# Antibody variants against the toxin RelG

RelG is a bacterial toxin. The site addressed here is a patch of loops and strands where lysines and arginines lie beside tyrosines and other hydrophobic side chains. The binder is an antibody Fv, made of heavy and light variable domains.

Target sequence: MEVTYRFLVPEPVARKIAAYDKSVRKMLEKYIQKHLVDAEDPRVFGKALKYQHIGLWRYRVGDYRLLVEINDHQLVIIAVDFAHRSEIYK

Starting design: VH: QVQLVQSGAEVKKPGASVKVSCKGSGYTFTDYYLHWVRQAPGQRLEWIGEIDPDEDITYYNQKFKGRVTLTVDISASTAYMELSSLRSEDTAVYYCARDSDGRSPVMGIEVWGQGTLVTVSS VL: DVVMTQSPLSLPVTPGEPASISCRSSQSLLDRYGNNYLNWYLQKPGQSPQLLIYGASTRASGVPDRFSGSGSGTDFTLKISRVEAEDVGVYYCMQNLEVPQTFGQGTKVEIK

The two are predicted to dock like this:
Amino acid sequence: MEVTYRFLVPEPVARKIAAYDKSVRKMLEKYIQKHLVDAEDPRVFGKALKYQHIGLWRYRVGDYRLLVEINDHQLVIIAVDFAHRSEIYK
Amino acid sequence: QVQLVQSGAEVKKPGASVKVSCKGSGYTFTDYYLHWVRQAPGQRLEWIGEIDPDEDITYYNQKFKGRVTLTVDISASTAYMELSSLRSEDTAVYYCARDSDGRSPVMGIEVWGQGTLVTVSS
Amino acid sequence: DVVMTQSPLSLPVTPGEPASISCRSSQSLLDRYGNNYLNWYLQKPGQSPQLLIYGASTRASGVPDRFSGSGSGTDFTLKISRVEAEDVGVYYCMQNLEVPQTFGQGTKVEIK
């Protein structure tokens, strides 16, 4: 049986995503499914952040950035932020 | 094969600037942090700073504040370190180095360039 | 800045014998997930440094199993179970938890 992660979107992040255009939301949903949920290793397409952001992983979704936390114990990926690359890291 | 190839040795006078280049090959340049580290003769390794080429984000050792600038040319897969207002104590071998692939959050500098000797003398 | 202190600074060894190098940090190198941000490097004469151990205890690819790392928080140890002639050089510990990343003074290992 293949081990897969569940993807969780907390309310503050869900509200932020919902404010984007439908095309952006669809792009994000496809990205998450293909590169995070369906992937053998969710870290392959990500980059670990450093210093004050230790524990977070960054993914490129077009001109947007998705920040997540990955819990290998619970097999859960938690969305932390999603924003245009010019605004992510504030 | 992952490689970092640096520009050649430099001899400079006090007060001048030096710009060392570091060309990466064998990997996707924007996927990895790139560091600069120096070693003066007989001294420990000293971290200068790092750059995230994808986001053009830099972190500097405050010891070099105002004198060092890290830049990248993504189209050339090349990083640069410029050190200004050179002094004799800046004589050192300067290394560029690449982080690990980031699949382990604790992995650090893994791939090192060959080093560039910068000599500052009057 | 996090200060890294190595001991000893000079370590003459007889081939075939074990060697041990200590590294102490001025603050904990643990993150909130229990990972230690401590690396060990070897710089052989005339060469660039090479990574031996990361995360305090994990050997890098291609590093012989005679090298092992241990410790947590502020106290760390690198051990070489049987020193070989090719192991001569300067060993550095380095922390990568905080800006600036910082190295220990180095431990020069040489054949006596």

Binder residues carry the prefix H: (heavy) or L: (light), and residues without a prefix belong to RelG. Numbering runs sequentially along each chain and follows no antibody scheme. All structures, and all verdicts on whether a change helps, harms or preserves binding, are computed rather than measured. Each variant is built on and compared with the best design so far, called the reference.

## 1. H:Pro105→Arg and L:Leu97→Ser

In CDR-H3, H:Pro105 grazes Ala48 and Trp57, while L:Leu97 in CDR-L3 lightly touches Tyr51 and Ile54. Do these changes strengthen or weaken the complex?

Result: They are predicted to do neither, and the starting design remains the reference.

H:Arg105 rests against Trp57 but brings its positive charge near Arg43, so better packing and repulsion may cancel. L:Ser97 keeps only a faint contact with Tyr51.

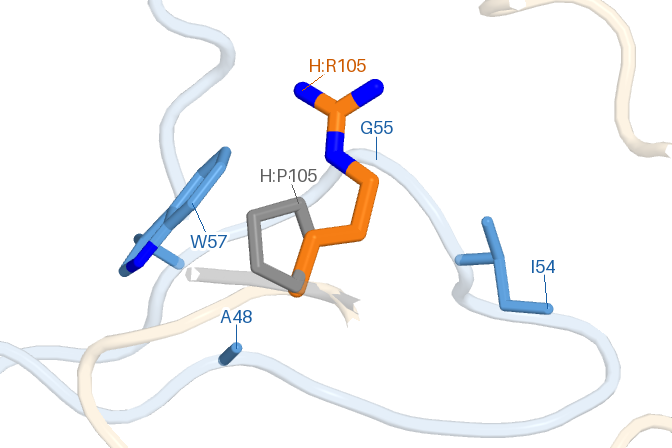
H:Pro105→Arg, with the old side chain in gray, the new one in orange, and target residues Ala48, Ile54, Gly55 and Trp57 in blue. Dashes in these pictures mark polar contacts in a single prediction; the text follows the consensus of the predictions, so the two can differ.

## 2. H:Glu55→Asp and H:Pro105→Glu

H:Glu55 in CDR-H2 lies against Arg58, Arg65 and Tyr89, forming salt bridges with the arginines. H:Pro105 skims Ala48 and Trp57. Does this variant make the association less stable?

Result: No, the predicted association becomes far more stable. This is the new reference.

The shorter H:Asp55 keeps the salt bridges without the packing, and H:Glu105 settles against Trp57. L:Tyr33 loses its hydrogen bond to Glu69. An added negative charge plausibly suits this basic surface, though neither change can be credited separately.

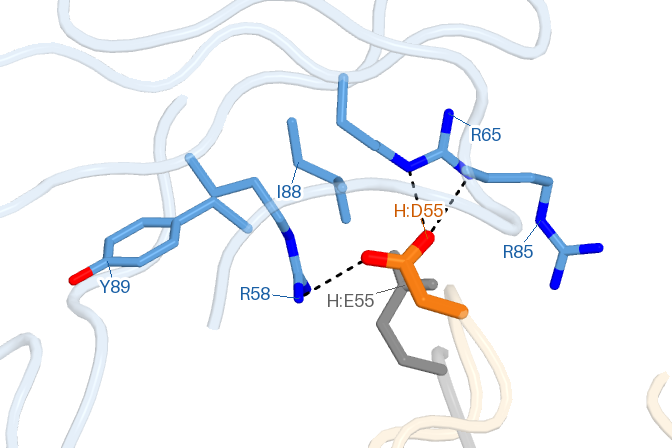
H:Glu55→Asp beside the target's Arg58, Arg65, Arg85, Ile88 and Tyr89.

## 3. L:Glu98→Gln

L:Glu98 in CDR-L3 only brushes Tyr51. With glutamine here, does the binder become less sticky toward RelG?

Result: No, it is predicted to be about equally sticky. The reference stays.

L:Gln98 touches Tyr51 just as lightly, suggesting that charge matters little at this position. Elsewhere, H:Glu105 gains a salt bridge with Arg43, with no evident net benefit.

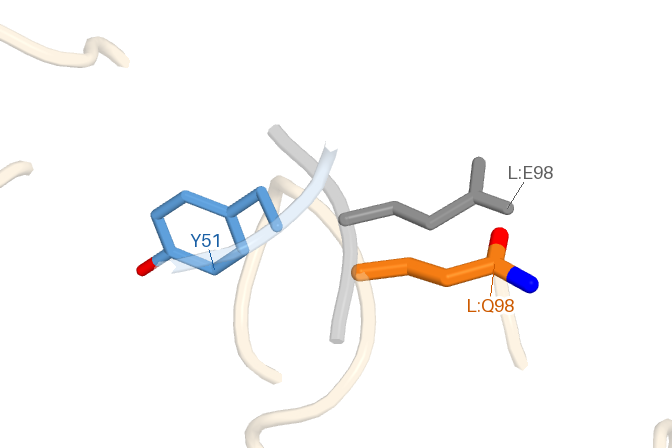
L:Glu98→Gln next to the target's Tyr51.

## 4. H:Glu50→Leu

H:Glu50 in CDR-H2 sits against Lys50 and Tyr51, making a salt bridge with the lysine and a hydrogen bond to the tyrosine. Is leucine a gain, a loss or neutral for binding?

Result: A large predicted loss, so the change is dropped.

The binder can no longer be placed reliably on RelG, leaving its contacts unknown. Leucine offers neither a charge nor side-chain hydrogen bonding, so it probably deprives Lys50 and Tyr51 of an important polar partner.

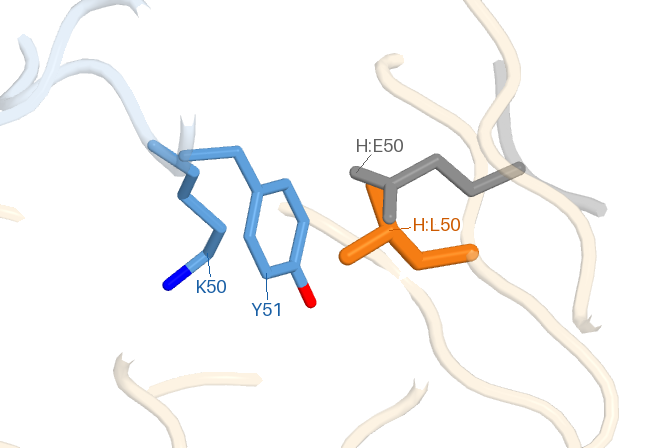
H:Glu50→Leu with the target's Lys50 and Tyr51.

## 5. H:Gly102→Ser

H:Gly102 in CDR-H3 makes a backbone-to-backbone hydrogen bond with Ala48. Which direction does binding move with serine?

Result: Upward, by prediction. This variant becomes the reference.

H:Ser102 preserves the backbone bond and adds packing against Lys47, while H:Asp55 comes to rest on Tyr89. The small side chain likely fills space that glycine leaves empty, and it may also steady the loop.

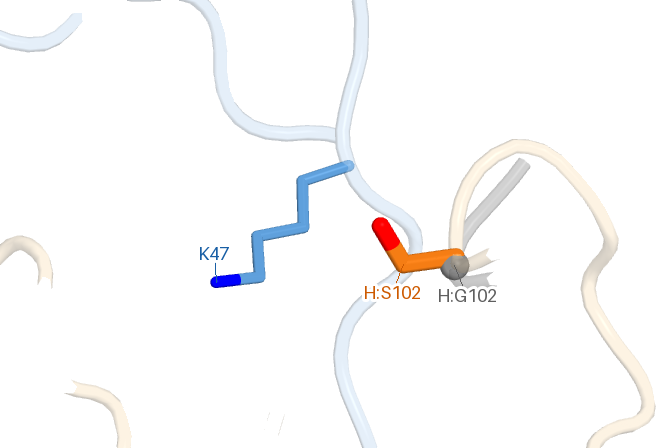
H:Gly102→Ser beside the target's Lys47.

## 6. H:Asp99→Pro and H:Ser102→Asp

Within CDR-H3, H:Asp99 forms a salt bridge with Lys50, and H:Ser102 contacts Lys47 and the Ala48 backbone. What is the effect of these changes on binding?

Result: Negative, and the predicted drop is large. Neither change is kept.

Neither new residue holds a lasting contact with RelG. Proline removes a charged partner of Lys50 and restricts the backbone, which may reshape the loop, but H:Asp102 could share the blame.

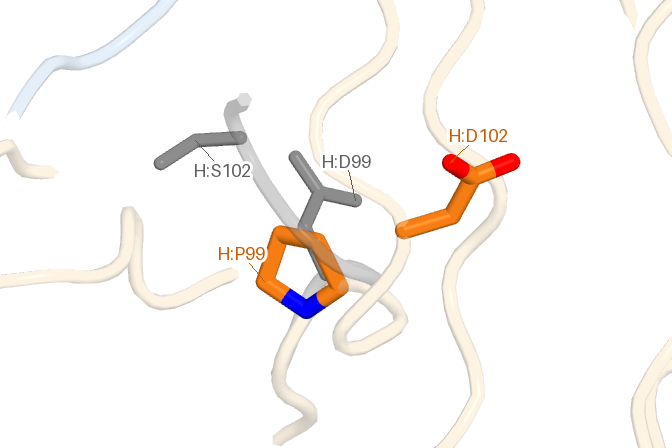
H:Ser102→Asp and H:Asp99→Pro, with the old binder laid onto the new pose and no target residue near enough to draw.

## 7. H:Glu50→Trp, H:Glu105→Phe and L:Asp31→Leu

H:Glu50 engages Lys50 and Tyr51, H:Glu105 leans on Trp57, and L:Asp31 in CDR-L1 lies against Ile54. Do hydrophobic side chains at these positions strengthen or weaken the complex?

Result: They greatly weaken the modelled complex. The reference is unchanged.

No trustworthy arrangement of the partners emerges. This echoes H:Glu50→Leu, so losing that glutamate may be explanation enough, although the other changes are not tested alone.

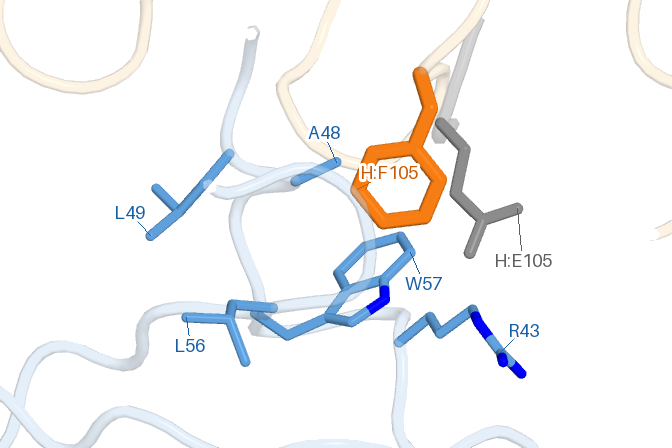
H:Glu105→Phe, with the variant laid onto the earlier design's pose, near the target's Arg43, Ala48, Leu49, Leu56 and Trp57.

## 8. H:Thr30→Glu, H:Ser102→Gln and L:Glu98→Ala

H:Thr30 in CDR-H1 hydrogen-bonds to Arg60 and, through its backbone, to Lys47. H:Ser102 meets Lys47 and Ala48, and L:Glu98 grazes Tyr51. Does this variant make the association less stable?

Result: Yes, the computed association is less stable, and the variant is set aside.

H:Glu30 retains the backbone bond but loses the bond to Arg60, and H:Asp55 no longer rests on Tyr89. H:Gln102 and L:Ala98 reproduce their predecessors' contacts. The lost interactions may explain the decline, and they suggest that an added acid needs suitable geometry even near arginine.

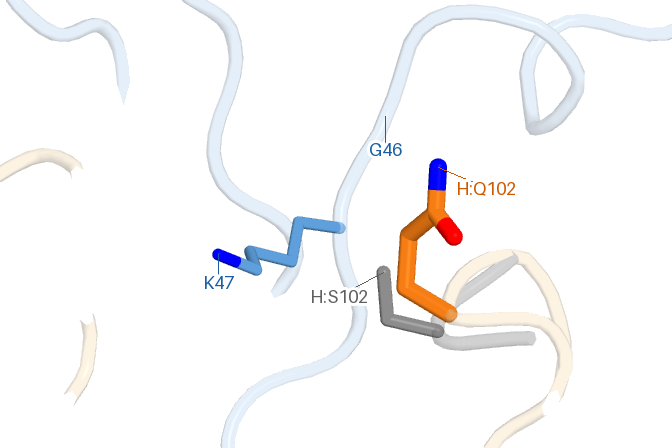
H:Ser102→Gln beside the target's Gly46 and Lys47.

## 9. H:Asp31→Thr and H:Asp52→Ile

H:Asp31 in CDR-H1 forms a salt bridge with Arg60, as H:Asp52 in CDR-H2 does with Lys47 and Arg58. With these changes, does the binder become less sticky?

Result: Yes, it is expected to be less sticky. The aspartates stay.

Both replacements merely brush Lys47. Nearby, H:Asp54 gains packing with Arg60 and a backbone hydrogen bond to Arg65, and H:Asp56 pairs with Arg85. These adjustments apparently fail to repay the lost salt bridges.

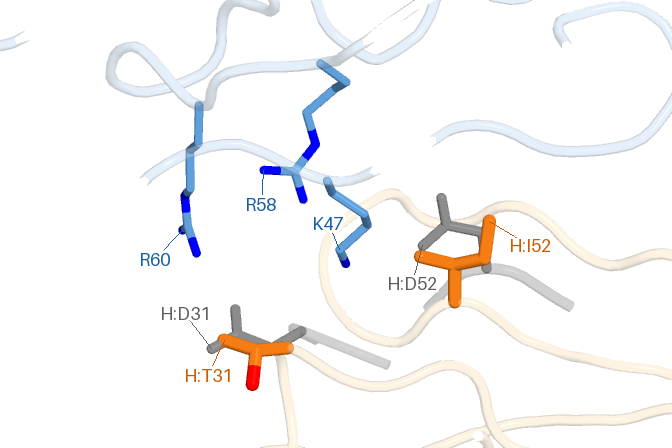
H:Asp52→Ile and H:Asp31→Thr with the target's Lys47, Arg58 and Arg60.

## 10. H:Tyr33→Phe and H:Asp55→Thr

H:Tyr33 in CDR-H1 lies against Lys47 and Lys50 and hydrogen-bonds to the Ala48 backbone. H:Asp55 pairs with Arg58 and rests on Tyr89. Is this variant a gain, a loss or neutral?

Result: A loss in predicted binding. The reference holds.

H:Phe33 keeps the ring packing but lacks the hydroxyl that reaches Ala48. H:Thr55 has only glancing contacts with Arg58, Arg85, Ile88 and Tyr89. A backbone bond to Lys47 also shifts from H:Thr30 to H:Asp31. The missing hydroxyl, the missing charge or both could be responsible.

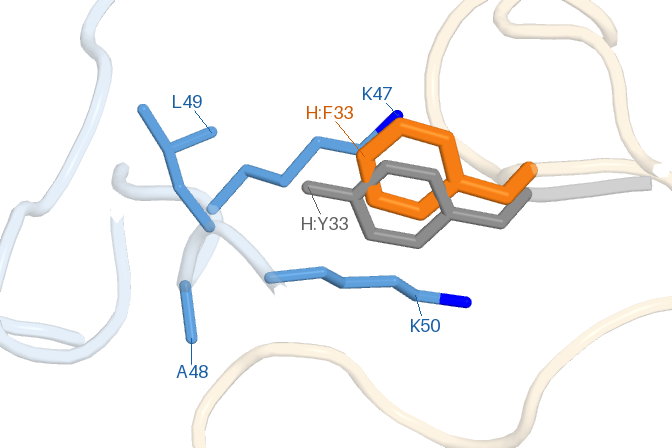
H:Tyr33→Phe alongside the target's Lys47, Ala48, Leu49 and Lys50.

## 11. H:Asp55→Glu, H:Ser102→Gly and H:Glu105→Arg

H:Asp55 contacts Arg58 and Tyr89, H:Ser102 contacts Lys47 and Ala48, and H:Glu105 lies on Trp57. Which direction does binding move with these changes?

Result: Steeply downward, by prediction. None is carried forward.

H:Glu55 forms salt bridges with Arg58 and Arg65 and meets Tyr89, but H:Gly102 only skims Ala48 and Trp57, and H:Arg105 sits near the like-charged Arg43. H:Asp31 loses its salt bridge to Arg60 and H:Asp54 its bonds to Arg65 and Arg85, though L:Tyr33 regains its bond to Glu69. Since variant 1 also carries H:Arg105 and roughly matches the start, the fall probably reflects undoing earlier gains more than a special penalty for arginine.

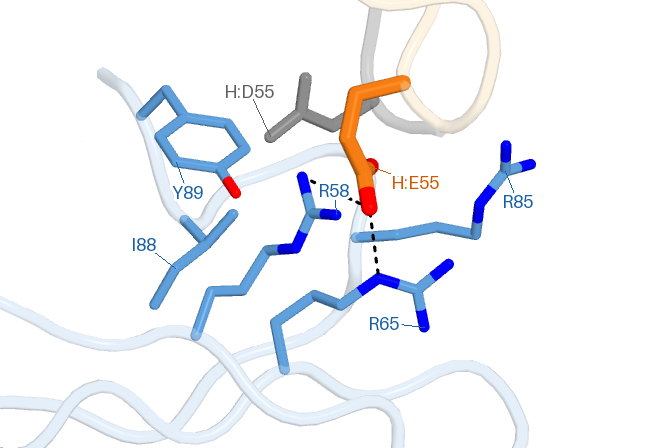
H:Asp55→Glu among the target's Arg58, Arg65, Arg85, Ile88 and Tyr89.

## 12. H:Asp54→Glu, L:Asp31→Ser and L:Gln101→Glu

H:Asp54 in CDR-H2 forms salt bridges with Arg58, Arg60 and Arg65 and a backbone hydrogen bond to Arg85. L:Asp31 rests on Ile54, and L:Gln101 in CDR-L3 hydrogen-bonds to Tyr51. What is this variant's effect on binding?

Result: Positive, as computed. It becomes the reference.

H:Glu54 keeps those bonds except the one to Arg65, L:Ser31 just grazes Ile54, and L:Glu101 both bonds to Tyr51 and presses against it. H:Asp55 gains a salt bridge with Arg85, and H:Tyr59 gains packing and a hydrogen bond with Gln52, while H:Glu105 loses its packing with Trp57. A closer fit around Tyr51 and Gln52 may contribute, but no single change is isolated.

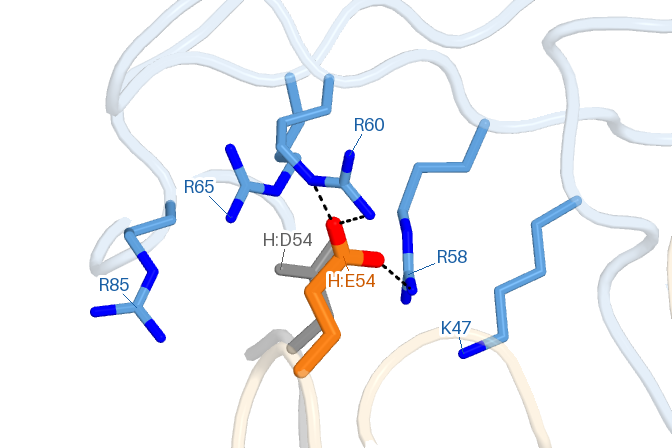
H:Asp54→Glu with the target's Lys47, Arg58, Arg60, Arg65 and Arg85.

## 13. H:His35→Tyr and L:Val99→Ile

H:His35 in CDR-H1 lightly touches Lys50 and Tyr51, and L:Val99 in CDR-L3 sits against Tyr51. Do these changes strengthen or weaken the complex?

Result: They are predicted to weaken it greatly, and both are discarded.

H:Tyr35 hydrogen-bonds to Lys50, and L:Ile99 still meets Tyr51. However, H:Asp99 loses its salt bridge with Lys50, and H:Tyr59 lets go of Gln52. The extra bulk may crowd this region, displacing contacts worth more than the new bond.

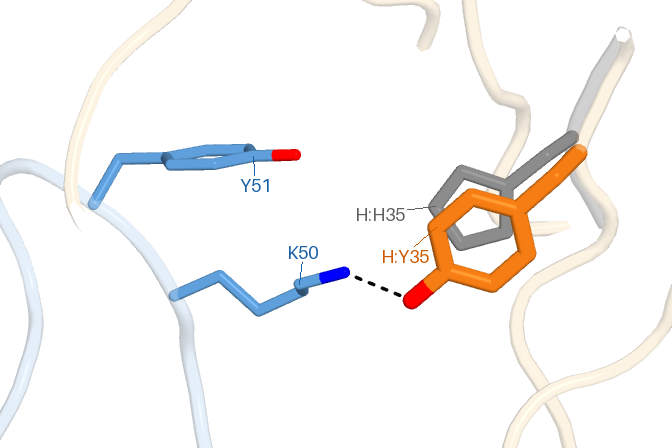
H:His35→Tyr beside the target's Lys50 and Tyr51.

## 14. H:Asp99→Gln

H:Asp99 in CDR-H3 pairs its negative charge with Lys50. Does glutamine make the association less stable?

Result: Yes, the modelled association becomes less stable. Aspartate is retained.

H:Gln99 lies against Lys50 and hydrogen-bonds to it. L:Glu101 picks up a salt bridge with that lysine and H:Glu105 returns to Trp57, while H:Tyr59 loses its packing with Gln52. A neutral hydrogen bond seems an inadequate substitute for charge here, even when another acid steps in.

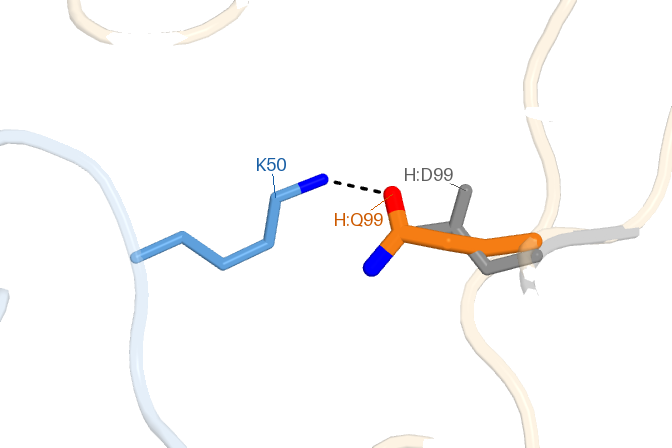
H:Asp99→Gln next to the target's Lys50.

## 15. H:Glu54→Lys and H:Arg103→Gln

H:Glu54 forms salt bridges with Arg58 and Arg60 and a backbone bond to Arg85. H:Arg103 in CDR-H3 rests on Val44. With these changes, does the binder become less sticky?

Result: Yes, it is predicted to be far less sticky. The reference stays.

H:Lys54 lies against Arg60 but cannot form the salt bridges. H:Gln103 keeps the Val44 contact and adds a hydrogen bond to its backbone. The links from H:Asp55 to Arg85 and from H:Tyr59 to Gln52 disappear. Reversing a charge among arginines is the likelier cause, although the changes come together.

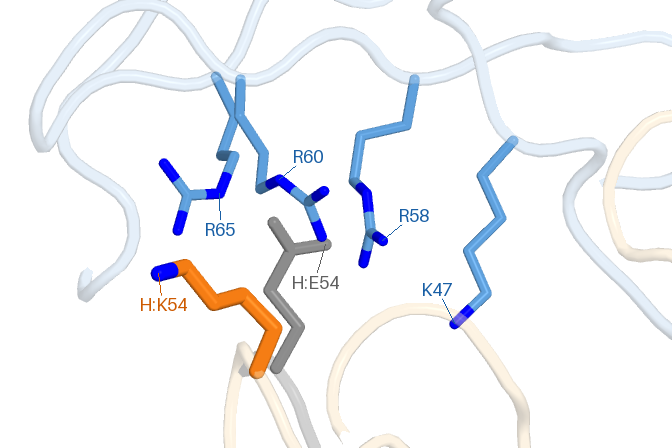
H:Glu54→Lys with the target's Lys47, Arg58, Arg60 and Arg65.

## The overall best design

Variant 12 is the best design, with a confidently modelled interface and far better predicted binding than the start. It carries H:Asp54→Glu, H:Glu55→Asp, H:Gly102→Ser, H:Pro105→Glu, L:Asp31→Ser and L:Gln101→Glu.

Final design: VH: QVQLVQSGAEVKKPGASVKVSCKGSGYTFTDYYLHWVRQAPGQRLEWIGEIDPEDDITYYNQKFKGRVTLTVDISASTAYMELSSLRSEDTAVYYCARDSDSRSEVMGIEVWGQGTLVTVSS VL: DVVMTQSPLSLPVTPGEPASISCRSSQSLLSRYGNNYLNWYLQKPGQSPQLLIYGASTRASGVPDRFSGSGSGTDFTLKISRVEAEDVGVYYCMQNLEVPETFGQGTKVEIK

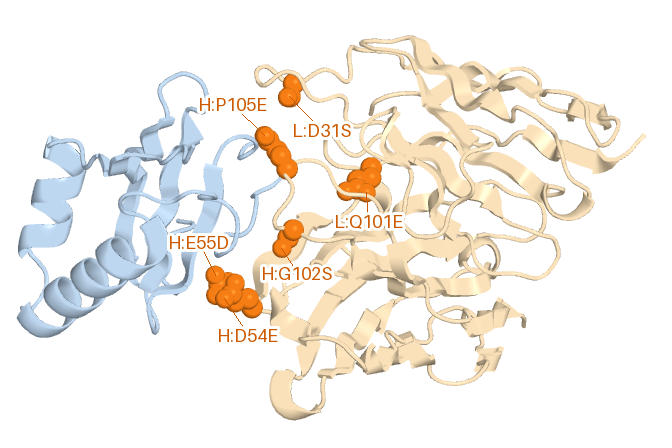
The whole final complex, with RelG in pale blue, the binder in pale orange and the side chains that differ from the start as orange spheres.

## What does RelG want from a binder?

The predictions favor well-placed acids. H:Glu50 and H:Asp99 hold Lys50, and each is supported by a change tested alone. H:Asp52, H:Glu54 and H:Asp55 face the basic patch of Lys47, Arg58, Arg60, Arg65 and Arg85. The evidence for these acids, and for H:Glu105, comes from combined changes.

Around the charges, the predictions favor close packing with hydrogen bonds. The small H:Ser102 and the aromatic H:Tyr33 lie against Lys47 and bond to the Ala48 backbone. H:Tyr59, L:Val99 and L:Glu101 surround Tyr51, L:Tyr33 and L:Tyr37 cover Ile54, and H:Ile57 meets Tyr89. L:Leu97 and L:Glu98 appear more tolerant of change.

The predictions disfavor hydrophobic or neutral replacements for the central acids, a positive charge facing the arginine cluster, and extra bulk around Lys50 and Tyr51.